# Fitting a minibinder to a DUF6950 family protein

The site on this target, a DUF6950 family protein from an unclassified Rhizobium, posed a mixed chemical problem. Nonpolar patches lay beside charged side chains and exposed backbone, so a binder had to cover the former while offering partners to the latter.

Target sequence: MGGSIVSRAGWPDDWRSRLIRFLESRERAGFEWGSRDCFLMVADAVMAMTDRDPAAELRGRYRTETGAARMLRSAGCADMRDAALILFRAIDVVDATCGTIGLIEQDGRWSLGIFCGSYFYVQSSLGLGILPRSAAALAFEVI

Starting binder, 78 residues: PEARYVLEVKAWNRSTGTFEPPTEDHPDYPVLRALQDRASAQVLTAEEALDRIDELERRMRKKTGDYGFGVAPVRLRQ

Predicted starting complex, target first:
């Protein structure tokens, strides 16, 4: 196999299998600021699919909710919606496919999630929550 | 590269906020049951499974905007 032609985005040929296995591995992995929060769950999924860590500059720099909020403010963002709109390329939710990033608003908070199959996966307190794709208000291209 | 999958159909239960196996009281139960029977009979790669689900979701979007069910791959052991 010629390693110079993997895909148009440079993703591994087996990125779908990598995503499925990643999500399986996190099914019961509870929430933890700075390791398994909503942002880092999605960042880990992207890293599994692409071998690139979108959180490389933030990883390890916060361990609490207050620390996460401070990181957002230093980036000029009030919340995760502001951050996602700056960091990623927005697309129409109807065009979301496997591996697309999404945003959901719950109780006045914006959280990142990822689409796989018919489901929209979000980090919850006891593991990954599974929601209908219609739960996502916004969607974004990875990379 | 040998991971194998079947497709699993679940229905959205609005009162519990969860995806559950379809039950006979679901309005679309005959269709969901037929889909599940067909889906569980096919052994697929990850690529085939996710591509098929993306295509199904595209078709559902054309018919209506609301979900009554979801489809996801389930990995077969051995």

All structures and outcomes here were computed, not measured in a laboratory. Each variant was built from and compared with the best design so far, called the parent.

## 1. Position 10

For K to R at position 10, binding was computed to be essentially unaltered. Both positively charged side chains, on the binder's first strand, only grazed target Y119. The parent was retained.

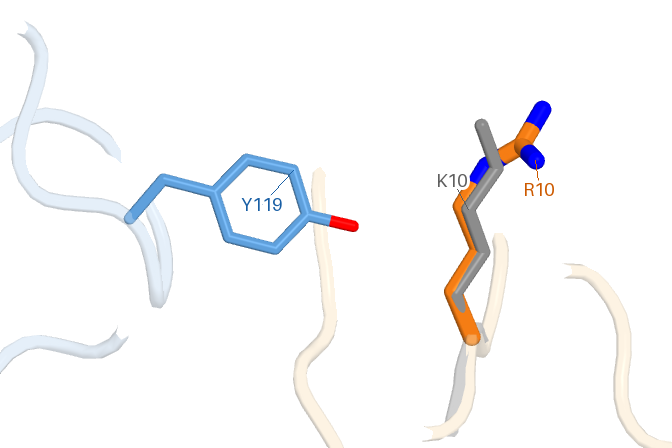
K to R at position 10 near target Y119, with the old side chain gray, the new one orange and the target blue. These views use one predicted model apiece and draw its polar contacts as dashes; a bond that most other predictions lack is treated as absent in the text.

## 2. Position 19

With L replacing F at position 19, the binder was predicted to bind far worse, and the mutation was dropped. On the second strand, F19 had rested against target Y119, I130, L131 and P132; the variant could not be placed reliably. Leucine is also nonpolar, so the patch probably needed the ring's broad, flat face.

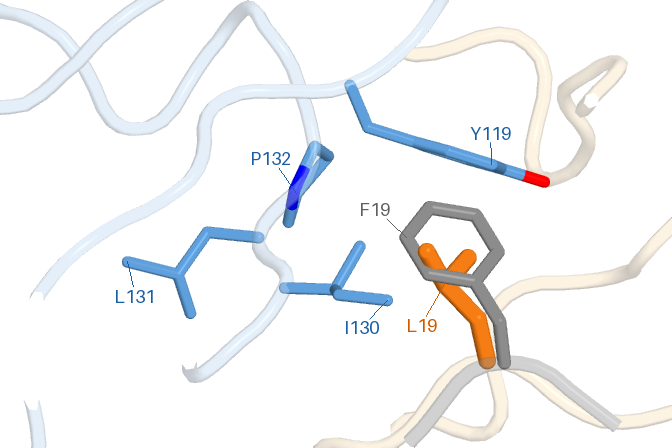
F to L at position 19, with target Y119, I130, L131 and P132.

## 3. Positions 19, 47, 61 and 70

Combining F to L at position 19, E to D at 47, R to K at 61 and G to L at 70 gave far weaker expected binding. No dependable arrangement emerged. In the parent, binder E47 had touched target R16, and binder R61 had hydrogen-bonded to the backbone of target V94. Losing F19 could alone explain the result, leaving the other mutations unjudged. None was kept.

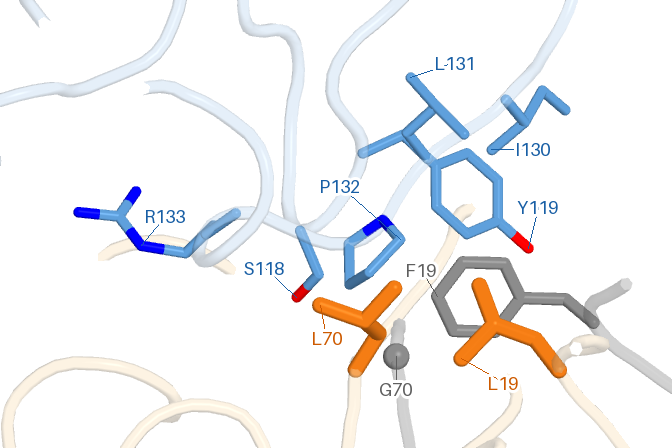
F to L at position 19 and G to L at 70, with target S118, Y119 and I130 through R133.

## 4. Position 62

K to A at position 62 had a neutral influence on predicted binding. Neither residue, on the binder's second helix, made lasting contact with the target. The parent stayed.

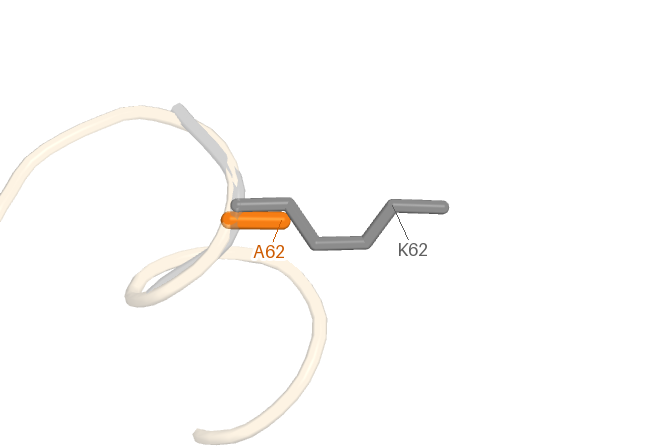
K to A at position 62, with no target residue close enough to draw.

## 5. Positions 12, 46, 47 and 75

For W to M at position 12, A to W at 46, E to Q at 47 and R to H at 75, the computed verdict was severe impairment. The rejected variant had no reliable placement. Binder W12 had covered target P132, A46 had fitted against target R16 and S17, and R75 had formed a salt bridge with target E24. Crowding at 46 or lost charges might have contributed, but the causes were inseparable.

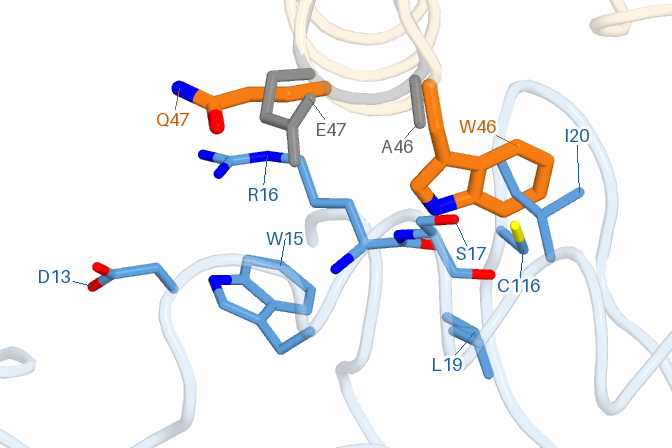
A to W at position 46 and E to Q at 47, laid onto the parent's pose near target W15, R16 and S17.

## 6. Position 47

Computed binding for E to L at position 47 was much weaker. Binder E47 had lain against target R16, whereas leucine found no stable partner and the binder sat differently. An acid near that arginine plausibly helped orient the second helix. Glutamate was kept.

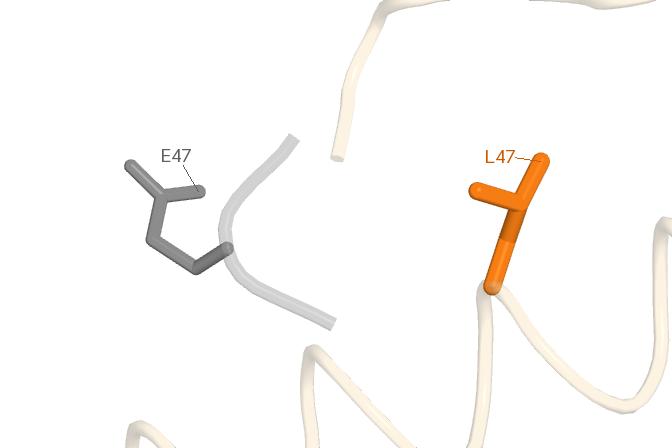
E to L at position 47, with the old binder laid onto the new pose and no target residue close enough to draw.

## 7. Position 10

With V replacing K at position 10, the binder was predicted to bind better, and this variant became the parent. Valine still only brushed target Y119. Elsewhere, binder Y5 gained a hydrogen bond to target E24, while binder E47 gained one to the target R16 backbone and contact with target D14. Binder A46 and E57 lost packing on target R16 and R133, respectively. Valine suits strands, so it may have acted indirectly by steadying the sheet.

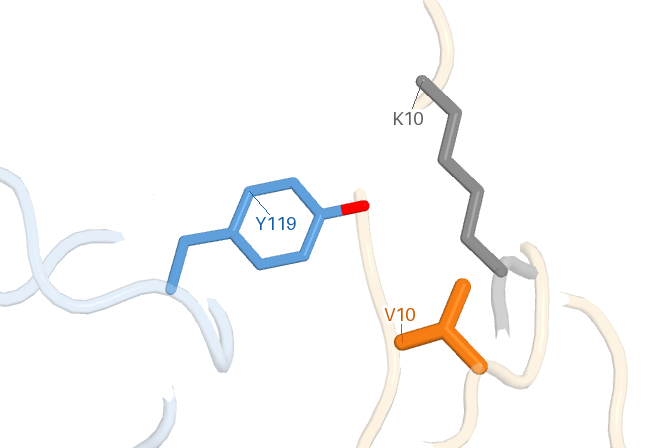
K to V at position 10, beside target Y119.

## 8. Position 70

There was reason to expect weaker binding from G to A at position 70. Glycine, on the third strand, had scarcely met target S118; alanine pressed on both S118 and Y119. Meanwhile, binder D54 lost its contact with target T97 and its hydrogen bond to the target C98 backbone. The added methyl group may have nudged the binder out of place, and glycine was retained.

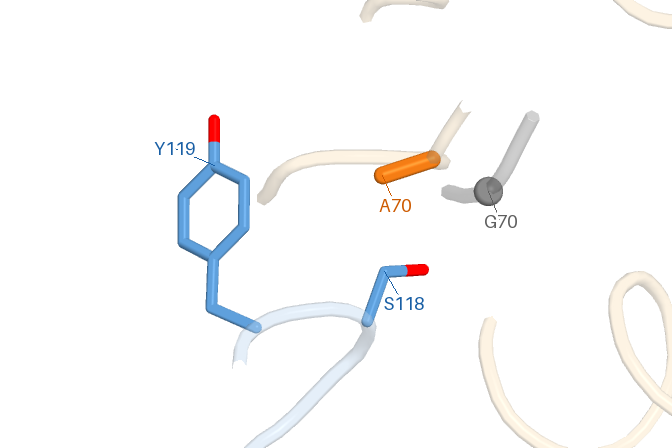
G to A at position 70, with target S118 and Y119.

## 9. Position 57

E to D at position 57, on the second helix, strongly disfavored binding in the prediction. Yet the shorter acid preserved the hydrogen bond and packing with target S118 and the salt bridge to target R133. The contacts did not explain the decline. The parent stood.

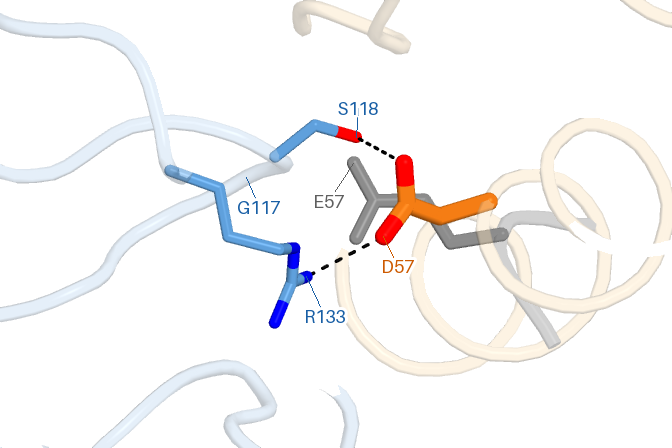
E to D at position 57, with target G117, S118 and R133.

## 10. Positions 5, 47, 51 and 72

For Y to P at position 5, E to N at 47, D to E at 51 and A to H at 72, the predicted verdict was a large impairment. The binder shifted, losing the Y5 contacts with target I20 and E24 and the salt bridges from 47 and 51 to target R16. Binder residue 72 left target Y119 for L126 through L128. Proline can disrupt a strand, but no mutation could be blamed individually. All were discarded.

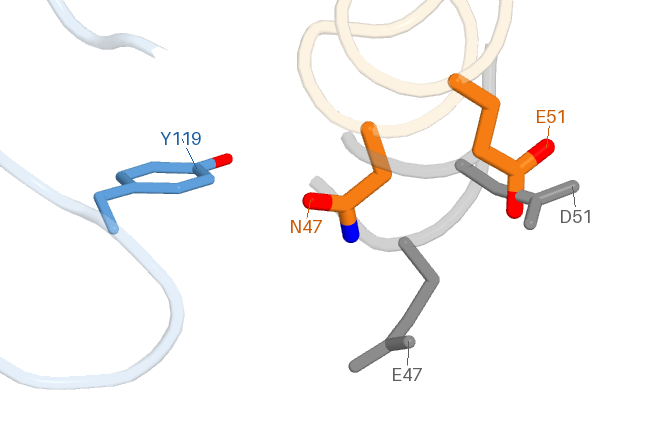
E to N at position 47 and D to E at 51, with target Y119 and the old binder laid onto the new pose.

## 11. Positions 19, 47, 54 and 57

Computed binding fell sharply with F to H at position 19, E to D at 47, D to E at 54 and E to R at 57. No trustworthy complex emerged, and the parent remained. Histidine was more polar than the ring it replaced, and arginine brought positive charge where an acid had paired with target R133. Either could have contributed, as could the altered reach of the two acids.

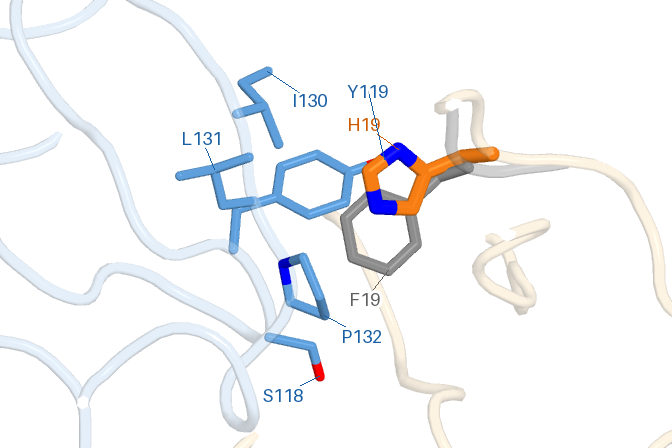
F to H at position 19, laid onto the parent's pose near target Y119, I130, L131 and P132.

## 12. Positions 5, 19, 50 and 57

With Y to E at position 5, F to L at 19, L to M at 50 and E to N at 57, the binder was expected to bind far worse. Its position became uncertain, and the variant was set aside. Binder L50 had nestled among target R16, I20, C98 and C116, but methionine's suitability could not be judged alongside the loss of F19.

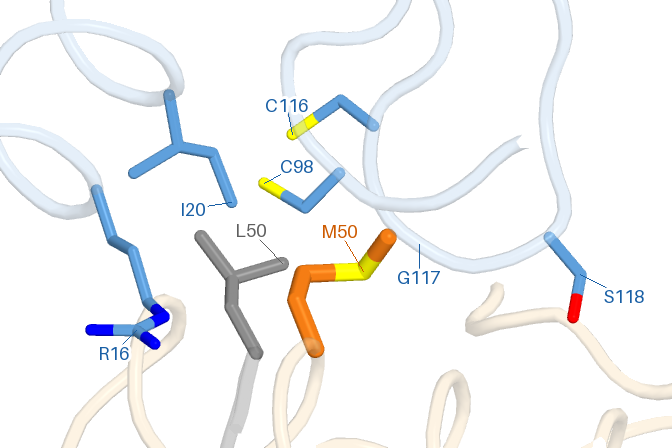
L to M at position 50, laid onto the parent's pose near target R16, I20, C98 and C116.

## 13. Position 53

There was reason to expect stronger binding from I to V at position 53, which was carried forward. Both residues lay against target G117. With valine, binder V10 settled onto target Y119, E47 hydrogen-bonded to target S17, and D51 packed against target R16. A smaller side chain may have let the second helix seat more snugly.

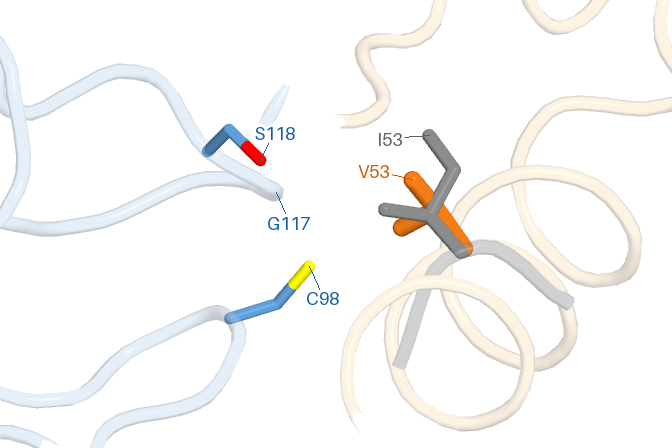
I to V at position 53, with target C98, G117 and S118.

## 14. Position 57

E to D at position 57 had a neutral predicted influence in the new parent and was not adopted. The contacts with target S118 and R133 again persisted. Since this parent differed from that of variant 9 only by V53, tolerance of the shorter acid apparently depended on its neighbor one helical turn away.

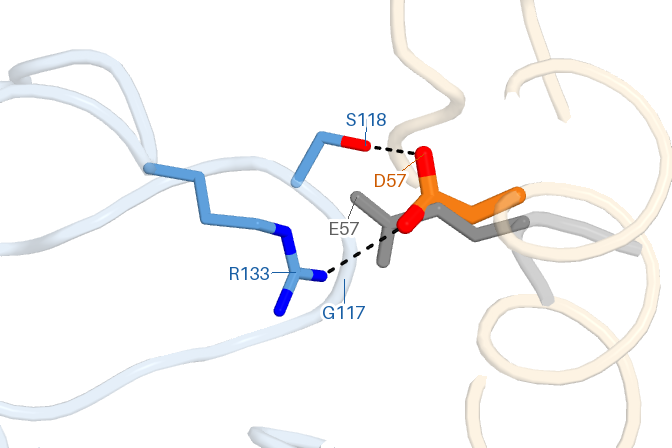
E to D at position 57, with target G117, S118 and R133.

## 15. Positions 51, 57, 71 and 75

For D to S at position 51, E to G at 57, V to A at 71 and R to M at 75, the computed verdict was major impairment. Salt bridges to target R16, R133 and E24 disappeared from positions 51, 57 and 75, respectively, while binder A71 kept the backbone hydrogen bonds to target S118. The combined loss of charge pairs was a plausible cause, and glycine may also have loosened the helix. The parent was kept.

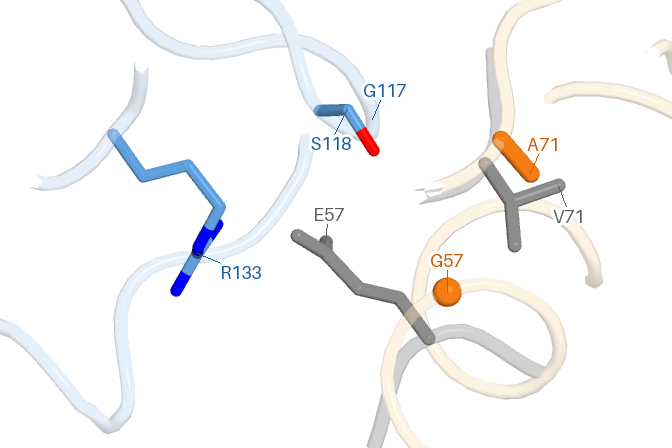
V to A at position 71 and E to G at 57, with target G117, S118 and R133.

## 16. Positions 9, 51, 57 and 69

Computed binding was tighter with V to I at position 9, D to R at 51, E to D at 57 and F to N at 69, and all were kept. Positions 9 and 69 made no persistent target contact before or after. Binder D57 maintained the hydrogen bond to target S118 and the salt bridge to R133. Binder R51 still packed on target R16 but replaced a salt bridge with neighboring like charges. The contacts did not account for the gain, and no single mutation could be credited.

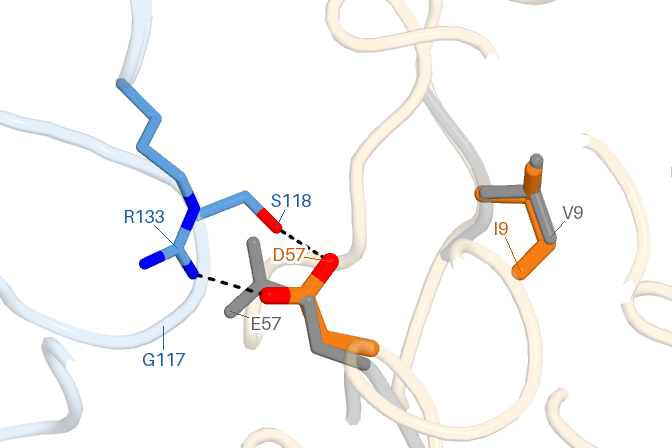
E to D at position 57 and V to I at 9, with target G117, S118 and R133.

## What the target wanted

Variant 16 was the best design, predicted to bind far better than the start through a confidently modelled interface. It carried I9, V10, R51, V53, D57 and N69.

Final binder: PEARYVLEIVAWNRSTGTFEPPTEDHPDYPVLRALQDRASAQVLTAEEALRRVDELDRRMRKKTGDYGNGVAPVRLRQ

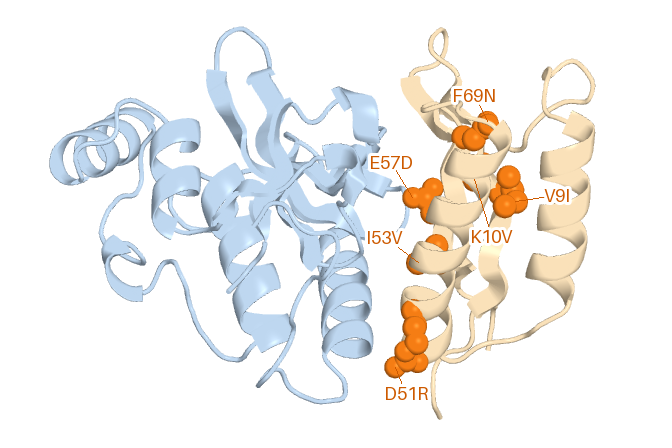
The final complex, with the target pale blue, the binder pale orange and side chains differing from the start as orange spheres.

The predictions favored phenylalanine at binder position 19 over target Y119 and I130 through P132, and glutamate at 47 beside target R16. They also favored an acid at 57 facing target R133, valine at 10 and 53, and glycine at 70.

Other binder residues supported the modelled interface without being tested alone. Y5, W12 and L50 covered nonpolar surface, D54 and R61 hydrogen-bonded to the target backbone, V71 paired with target S118, and R75 met target E24. A salt bridge from position 51 proved dispensable in the final combination.

The predictions argued against leucine at 19 or 47, added bulk at 70, shortening the acid at 57 while isoleucine occupied 53, and removing several charge pairs at once.